The starting design is a 70-residue minibinder that rests its first two helices against a DNA-binding LytR/AlgR family response regulator from Novosphingobium.

Target sequence: MIVEDEFLVALQLEDIILDCGYEVVATVPDMASCSAICDAPAVALVDLNLRDGPTGPLIAKMLSERYGTRIIYVTANSGQIGDPAETALGVVHKPFSRAAIEDAIAYALDETRTLRRPFELQQIEQVAFARVA

Starting binder: SGRARLERTVRLAERYADERQRDGIALAMYLAIRAARGEGESVSSLRELLPDTPFFRDVWREVLERLAAQ

Predicted structure:
């Protein structure tokens, strides 16, 4: 699943996923569009910089809680994650390479946990804790 | 193929159809149509893949302008 409000970015992410041979169950620009999802996504790519405000983190938490969806944040600014979804695996920074997205998805889909974390999939503890105490 | 790429682009564009996205949608469709024409598809057959709405009529006009500028 893809959560991205910019058409060209959403299209690029779809192209990468489909070229890998995976299925894209939904591509949505906002939280209102998420209510129409009938299939539980295994993995979601979630952008935090949605034009309607901080709805990306809310969508990620909803997918995590409702479906156990594994979350990959795709964003220019990881400081906006806040409290990460429980199933969140990490962050891919924009601008992203095709390989970064491919490797992150393969890692997220690996139920055996045998793949090593890709370099461009950053751990949330490394990037999420530039907080004001 | 360029036709298959256009079909995917239209499907996604229907979900993102608003004025702020129009330029990006038109660019993506122009590139897919250019590729499909290079593979022998006619412009008229490709036009049939777009929904018949005011938004997509405006998008098509922008695509034709880009094709004419080549």
């Amino acid at each position: 699943m893809i959560v991205e409000d910019e058409f060209l970015v959403a299209l690029q992410l779809e192209d990468i996923i489909l070229d890998c041979g995976y299925e894209v169950v939904a591509t949505v620009p906002d939280m209102a569009s998420c209510s129409a999802i009938c299939d539980a996504p295994a993995v979601a790519l979630v952008d935090l910089n949605l034009r309607d405000g901080p709805t990306g983190p809310l969508i990620a938490k909803m997918l995590s809680e409702r479906y156990g969806t594994r979350i990959i944040y795709v964003t220019a600014n990881s400081g906006q994650i806040g409290d990460p979804a429980e199933t969140a695996l990490g962050v891919v920074h924009k601008p992203f390479s095709r390989a970064a997205i491919e490797d992150a998805i393969a890692y997220a889909l690996d139920e055996t946990r045998t793949l090593r974390r890709p370099f461009e999939l950053q751990q949330i503890e490394q990037v999420a804790f530039a907080r004001v105490a | 193929s360029g036709r298959a790429r256009l079909e995917r682009t239209v499907r996604l564009a229907e979900r993102y159809a608003d004025e702020r996205q129009r330029d990006g949608i038109a660019l993506a469709m122009y590139l897919a149509i250019r590729a499909a024409r290079g593979e022998g598809e006619s412009v008229s057959s490709l036009r049939e893949l777009l929904p018949d709405t005011p938004f997509f009529r405006d998008v098509w006009r922008e695509v034709l302008e880009r094709l004419a500028a080549q």

All structures and binding effects described here are predicted by computation, not measured in a laboratory.

Binder residues L12, A13, Y16, Q21, I25 and A28 gather around the target's F7. The binder's R15, Y16 and Q21 hydrogen-bond to the target backbone, while its R5 and R8 form salt bridges with target D15. Each candidate mutates the best design so far and is compared with it; mutations carry forward only where stated.

## Methionine at 28

Problem: What does A28M do in the binder's second helix?

Solution: It ranks lower. Alanine lies against target F7, whereas methionine finds no lasting contact. The binder shifts, and its Q21 loses the hydrogen bond to the backbone of target D5.

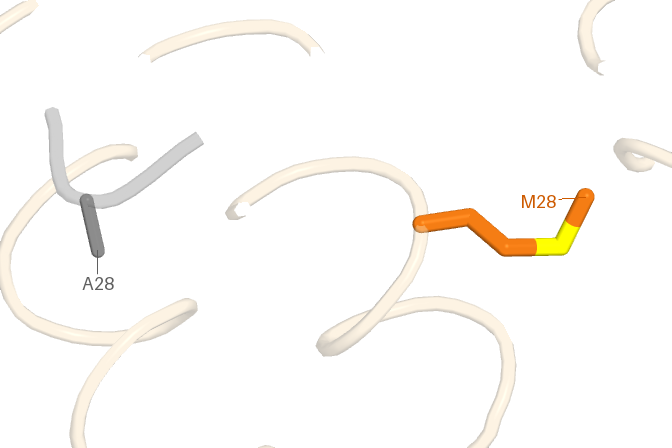
A28M with the old binder laid onto the new pose, old side chain gray and new orange; target residues, blue elsewhere, are too distant to draw. In every panel, a dashed line is a polar contact in that particular model; the description keeps to bonds found in a majority of the models.

## Aspartate at 24

Problem: How does G24D, one turn away, fare?

Solution: The predicted loss is large. Glycine grazes target F7 and L8; aspartate makes no steady contact, and the binder moves. A charged group probably fits poorly beside these hydrophobic residues.

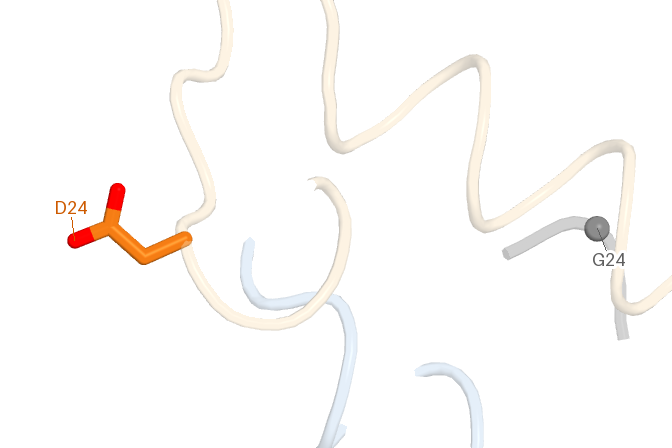
G24D with the old binder laid onto the new pose and no target residue near enough to draw.

## Tyrosine at 21

Problem: What follows from Q21Y, also in the second helix?

Solution: It ranks far lower, with no reliable placement on the target. Glutamine hydrogen-bonds to the backbone of target D5 and F7, an arrangement a bulky ring probably cannot reproduce.

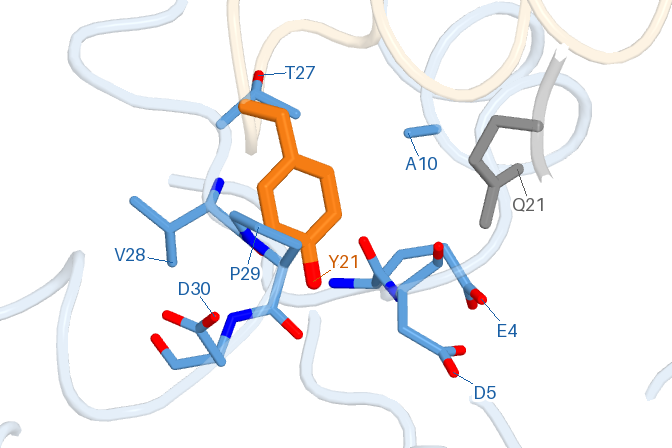
Q21Y laid onto the earlier pose, near target E4, D5, T27 and P29.

## Leucine at 13

Problem: In the first helix, what does A13L bring?

Solution: A large predicted loss. Alanine sits against target F7, and with leucine no dependable binding arrangement emerges. The space seems too tight for a larger side chain, even a hydrophobic one.

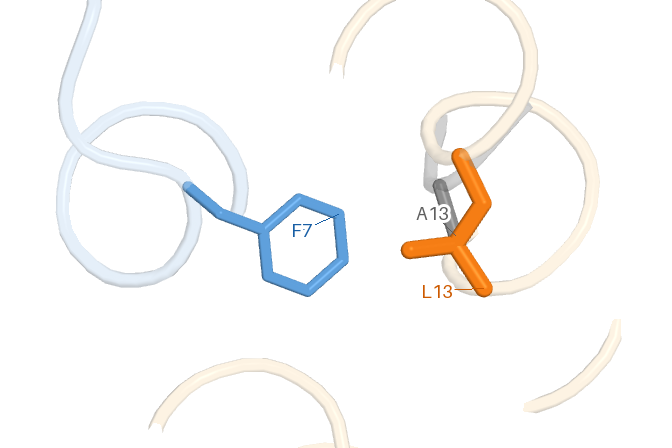
A13L beside target F7.

## Isoleucine at 9

Problem: Where does T9I, one turn earlier, rank?

Solution: It ranks higher and carries forward. Threonine only brushes target F7 and L11, while isoleucine settles against L11, plausibly a better hydrophobic match. Binder R8 and D18 also gain salt bridges to target E14 and R51, respectively, although some packing elsewhere is lost.

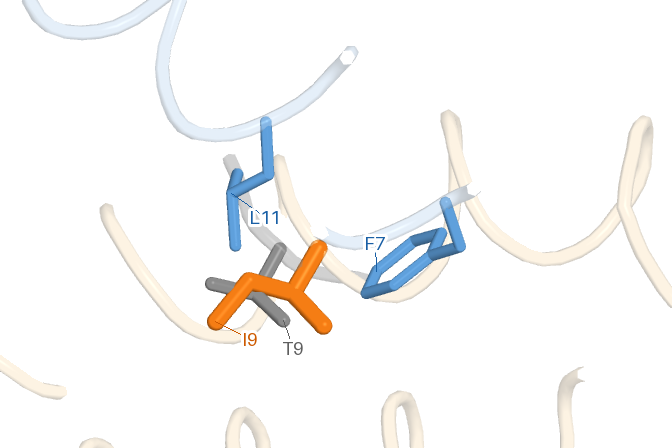
T9I with target F7 and L11.

## Positions 15 and 38

Problem: What happens when R15Q and G38D come together?

Solution: The pair comes out ahead in the prediction, and both are kept. Glutamine preserves arginine's hydrogen bond to the backbone of target T27, and binder D38 has no steady target partner. Binder Q21 now meets target E6, and binder A28 regains target F7. Neither mutation can be credited alone.

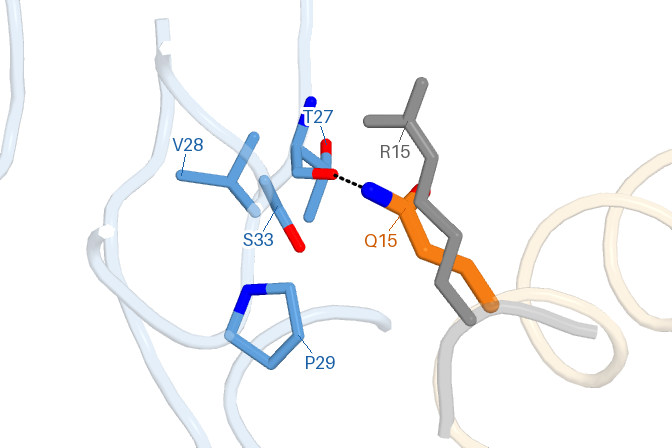
R15Q near target T27, V28 and P29.

## Position 28 in a new setting

Problem: How does A28M fare in this updated binder?

Solution: It comes out behind in the prediction. Methionine reaches target L8 and L11 as well as F7, which alanine already touches. The broader contact does not explain the loss.

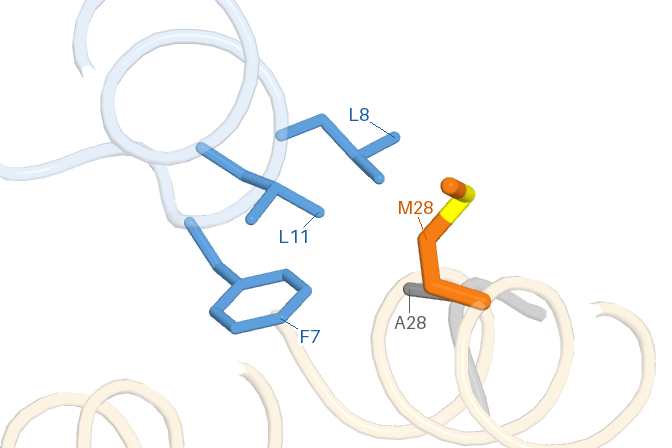
A28M with target F7, L8 and L11.

## Positions 7, 9 and 15

Problem: What if E7A accompanies the reversions I9T and Q15R?

Solution: The candidate ranks lower. Binder position 7 stays off the interface, arginine keeps the bond to target T27 and adds contact with P29, and threonine gives up packing against target L11. The earlier T9I result suggests that this last change contributes.

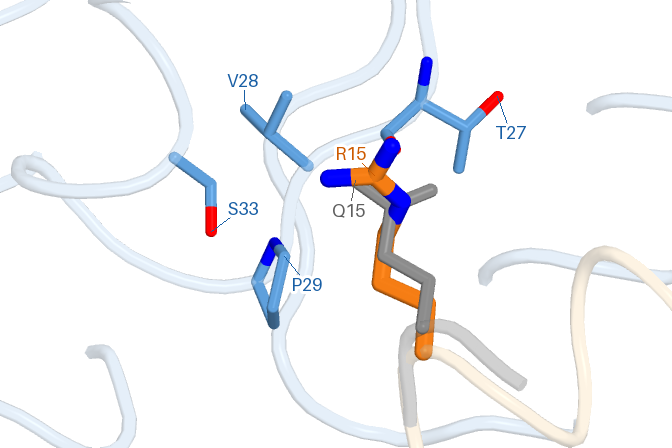
Q15R near target T27, V28 and P29.

## Positions 2 and 28

Problem: What comes of pairing G2A with A28M?

Solution: A predicted loss. Binder position 2 holds no target contact either way, and methionine again spreads from target F7 to L8 and L11. The result echoes A28M alone.

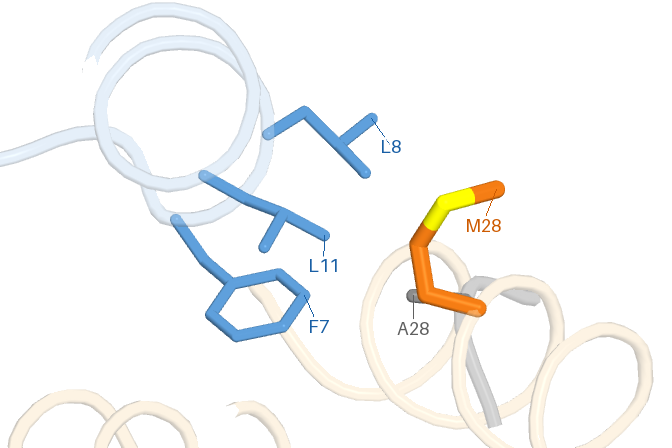
A28M beside target F7, L8 and L11.

## Positions 5, 19 and 28

Problem: How do R5N, E19P and A28M fare together?

Solution: They yield a predicted gain, and all three carry forward. Asparagine drops arginine's salt bridge to target D15, binder position 19 remains out of contact, and methionine covers target F7, L8 and L11. Proline might steady the start of the second helix, but the contacts leave the gain unexplained.

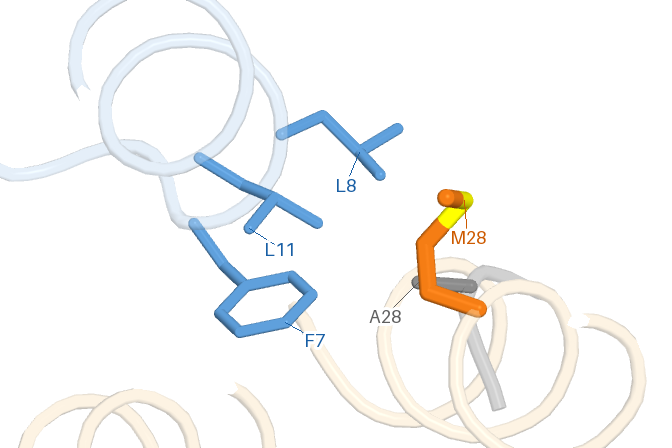
A28M alongside target F7, L8 and L11.

## Positions 8 and 12

Problem: What do R8Q and L12F do in the first helix?

Solution: They rank far lower, leaving the binder's placement uncertain. Binder R8 pairs with target E14 and D15, while binder L12 nestles among target F7, A10, L11, E14 and T27. Removing the charge, crowding that niche, or both could be responsible.

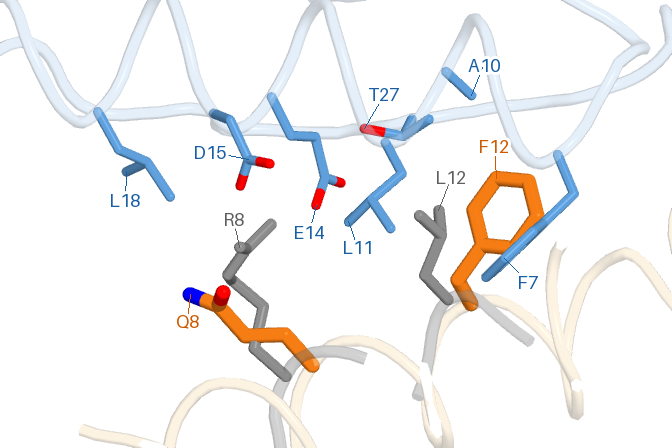
L12F and R8Q laid onto the earlier pose, with target F7, L11, E14 and D15.

## Positions 8 and 24

Problem: Where does R8T with G24Q land?

Solution: Far behind in the prediction. Short, neutral threonine loses the salt bridges to target E14 and D15, a plausible cause, though either mutation may contribute. Glutamine's new packing against target L8 and a bridge from binder R11 to target E14 do not compensate.

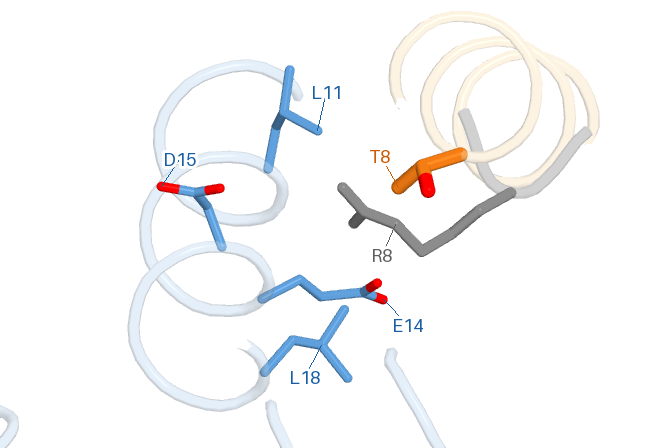
R8T with target L11, E14, D15 and L18.

## Positions 20 and 28

Problem: What is the effect of R20I plus M28F in the second helix?

Solution: A large predicted loss. Binder position 20 only skims target R51 before and after. Phenylalanine retains methionine's contacts with target L8 and L11 but loses F7. The rigid ring may fit poorly, though its effect is not isolated.

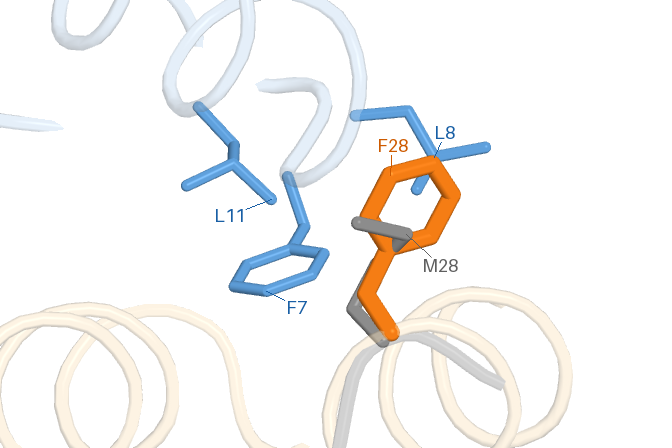
M28F with target F7, L8 and L11.

## Alanine at 12

Problem: How does L12A rank on its own?

Solution: Far lower. Leucine spans target F7, A10, L11, E14 and T27, whereas alanine scarcely reaches F7 and L11. The smaller side chain probably leaves a hollow in the middle of the interface.

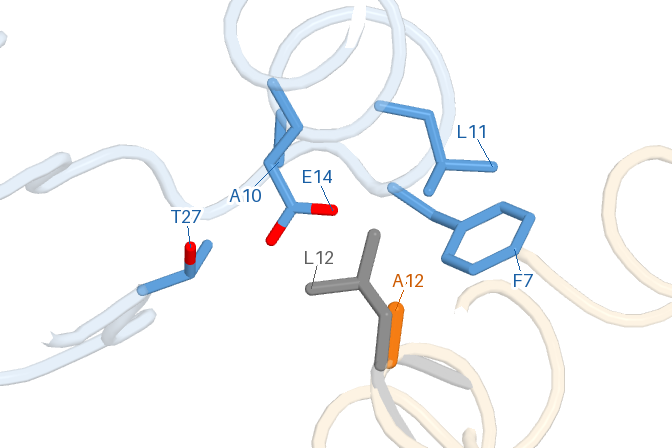
L12A among target F7, A10, L11, E14 and T27.

## Positions 21 and 28

Problem: What happens with Q21N and M28A?

Solution: The candidate ranks about level and is not kept. Asparagine, a shorter amide, preserves the backbone hydrogen bonds to target D5 and F7, though it loses contact with E6. Alanine gives up target L8 and L11, while binder D18 gains a salt bridge to target R51.

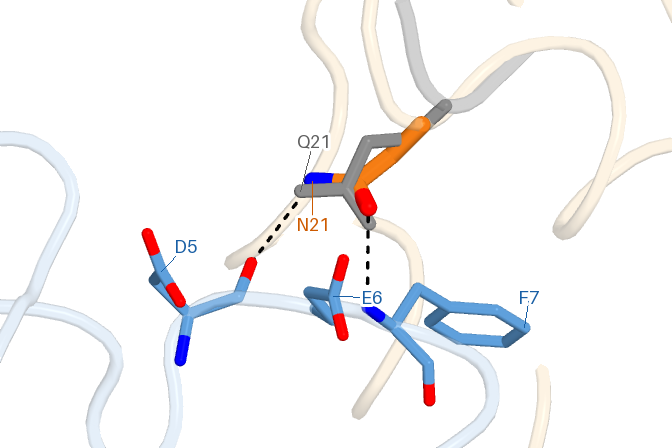
Q21N beside target D5, E6 and F7.

## Positions 8, 12 and 15

Problem: What if Q15D joins R8Q and L12F?

Solution: The candidate falls far behind in the prediction, with no trustworthy pose. Aspartate replaces a glutamine bonded to the backbone of target T27, but the other two mutations already rank far lower without it, so its own effect is unclear.

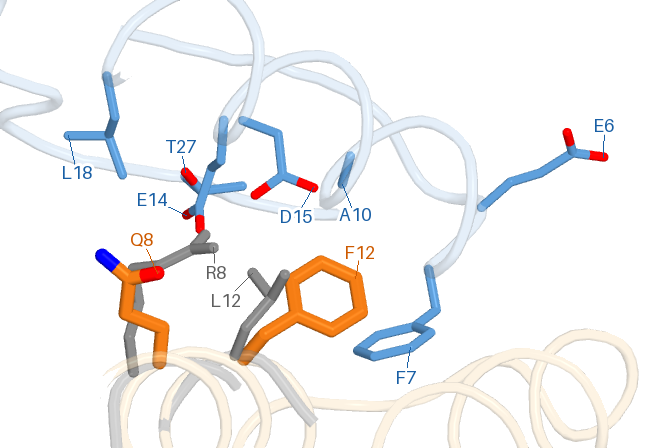
L12F and R8Q laid onto the earlier pose, near target F7, E14, D15 and T27.

## Positions 7 and 28

Problem: How does E7A combine with M28A?

Solution: The prediction is essentially unchanged, and the best design so far stands. Binder position 7 remains uninvolved, and alanine at 28 keeps only target F7. Methionine's reach to target L8 and L11 again appears dispensable.

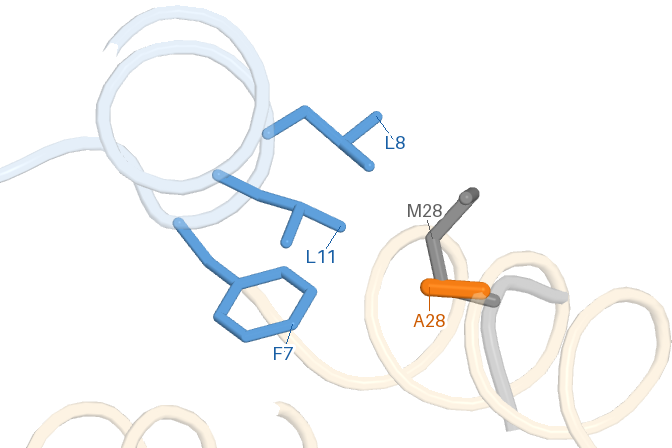
M28A with target F7, L8 and L11.

## Lysine at 13

Problem: What does A13K do in the first helix?

Solution: It ranks far lower. Lysine hardly touches target F7, where alanine fits closely, and binder Q15 loses its hydrogen bonds to target T27 and R51. New salt bridges elsewhere do not offset this. Together with A13L, the result suggests a size limit.

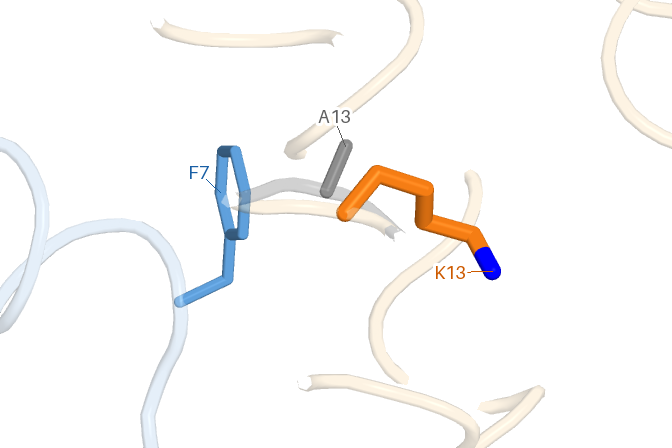
A13K beside target F7.

## Positions 12 and 21

Problem: What results from L12P with Q21K?

Solution: A large predicted loss, with no convincing placement. Proline may distort the first helix while removing leucine's packing around target F7 and L11, and lysine cannot accept a hydrogen bond from the target backbone as glutamine can. Their shares cannot be separated.

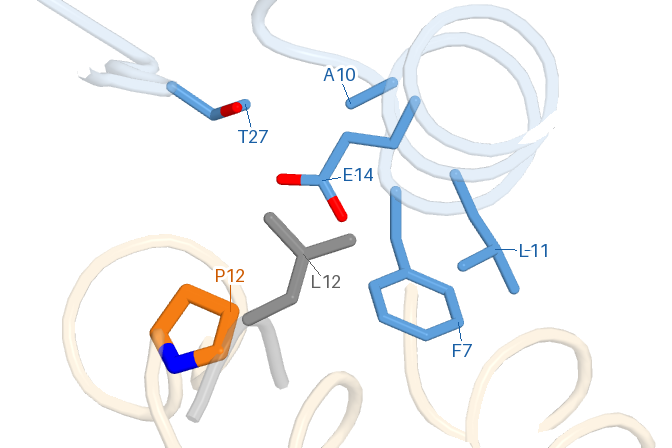
L12P laid onto the earlier pose, among target F7, A10, L11, E14 and T27.

## What the target wants

The best design overall carries R5N, T9I, R15Q, E19P, A28M and G38D. It ranks far higher than the start, with a confidently predicted interface.

Final binder: SGRANLERIVRLAEQYADPRQRDGIALMMYLAIRAARDEGESVSSLRELLPDTPFFRDVWREVLERLAAQ

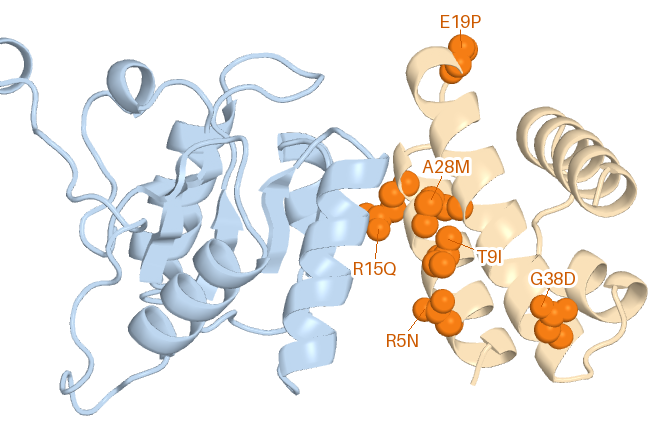
The final complex, target pale blue and binder pale orange, with side chains that differ from the start as orange spheres.

The predictions favor a closely fitted hydrophobic surface over target F7 and L11: on the binder, isoleucine at 9, leucine at 12 and a small alanine at 13. Binder Y16 and I25 also contact target F7, though no candidate tests them. At binder position 28, alanine appears to serve about as well as methionine in the final setting, and ranks higher in earlier ones.

Around this core, the favored designs keep arginine at 8 facing target E14 and D15, an amide at 21 for the backbone of target D5 and F7, and glutamine at 15 bonding to the backbone of target T27.

The predictions disfavor bulk at binder position 13, alanine at 12, tyrosine at 21 and aspartate in place of G24. Combinations that remove binder R8, or put phenylalanine at 12 or 28, also rank far lower. Additional contacts alone do not ensure a predicted gain.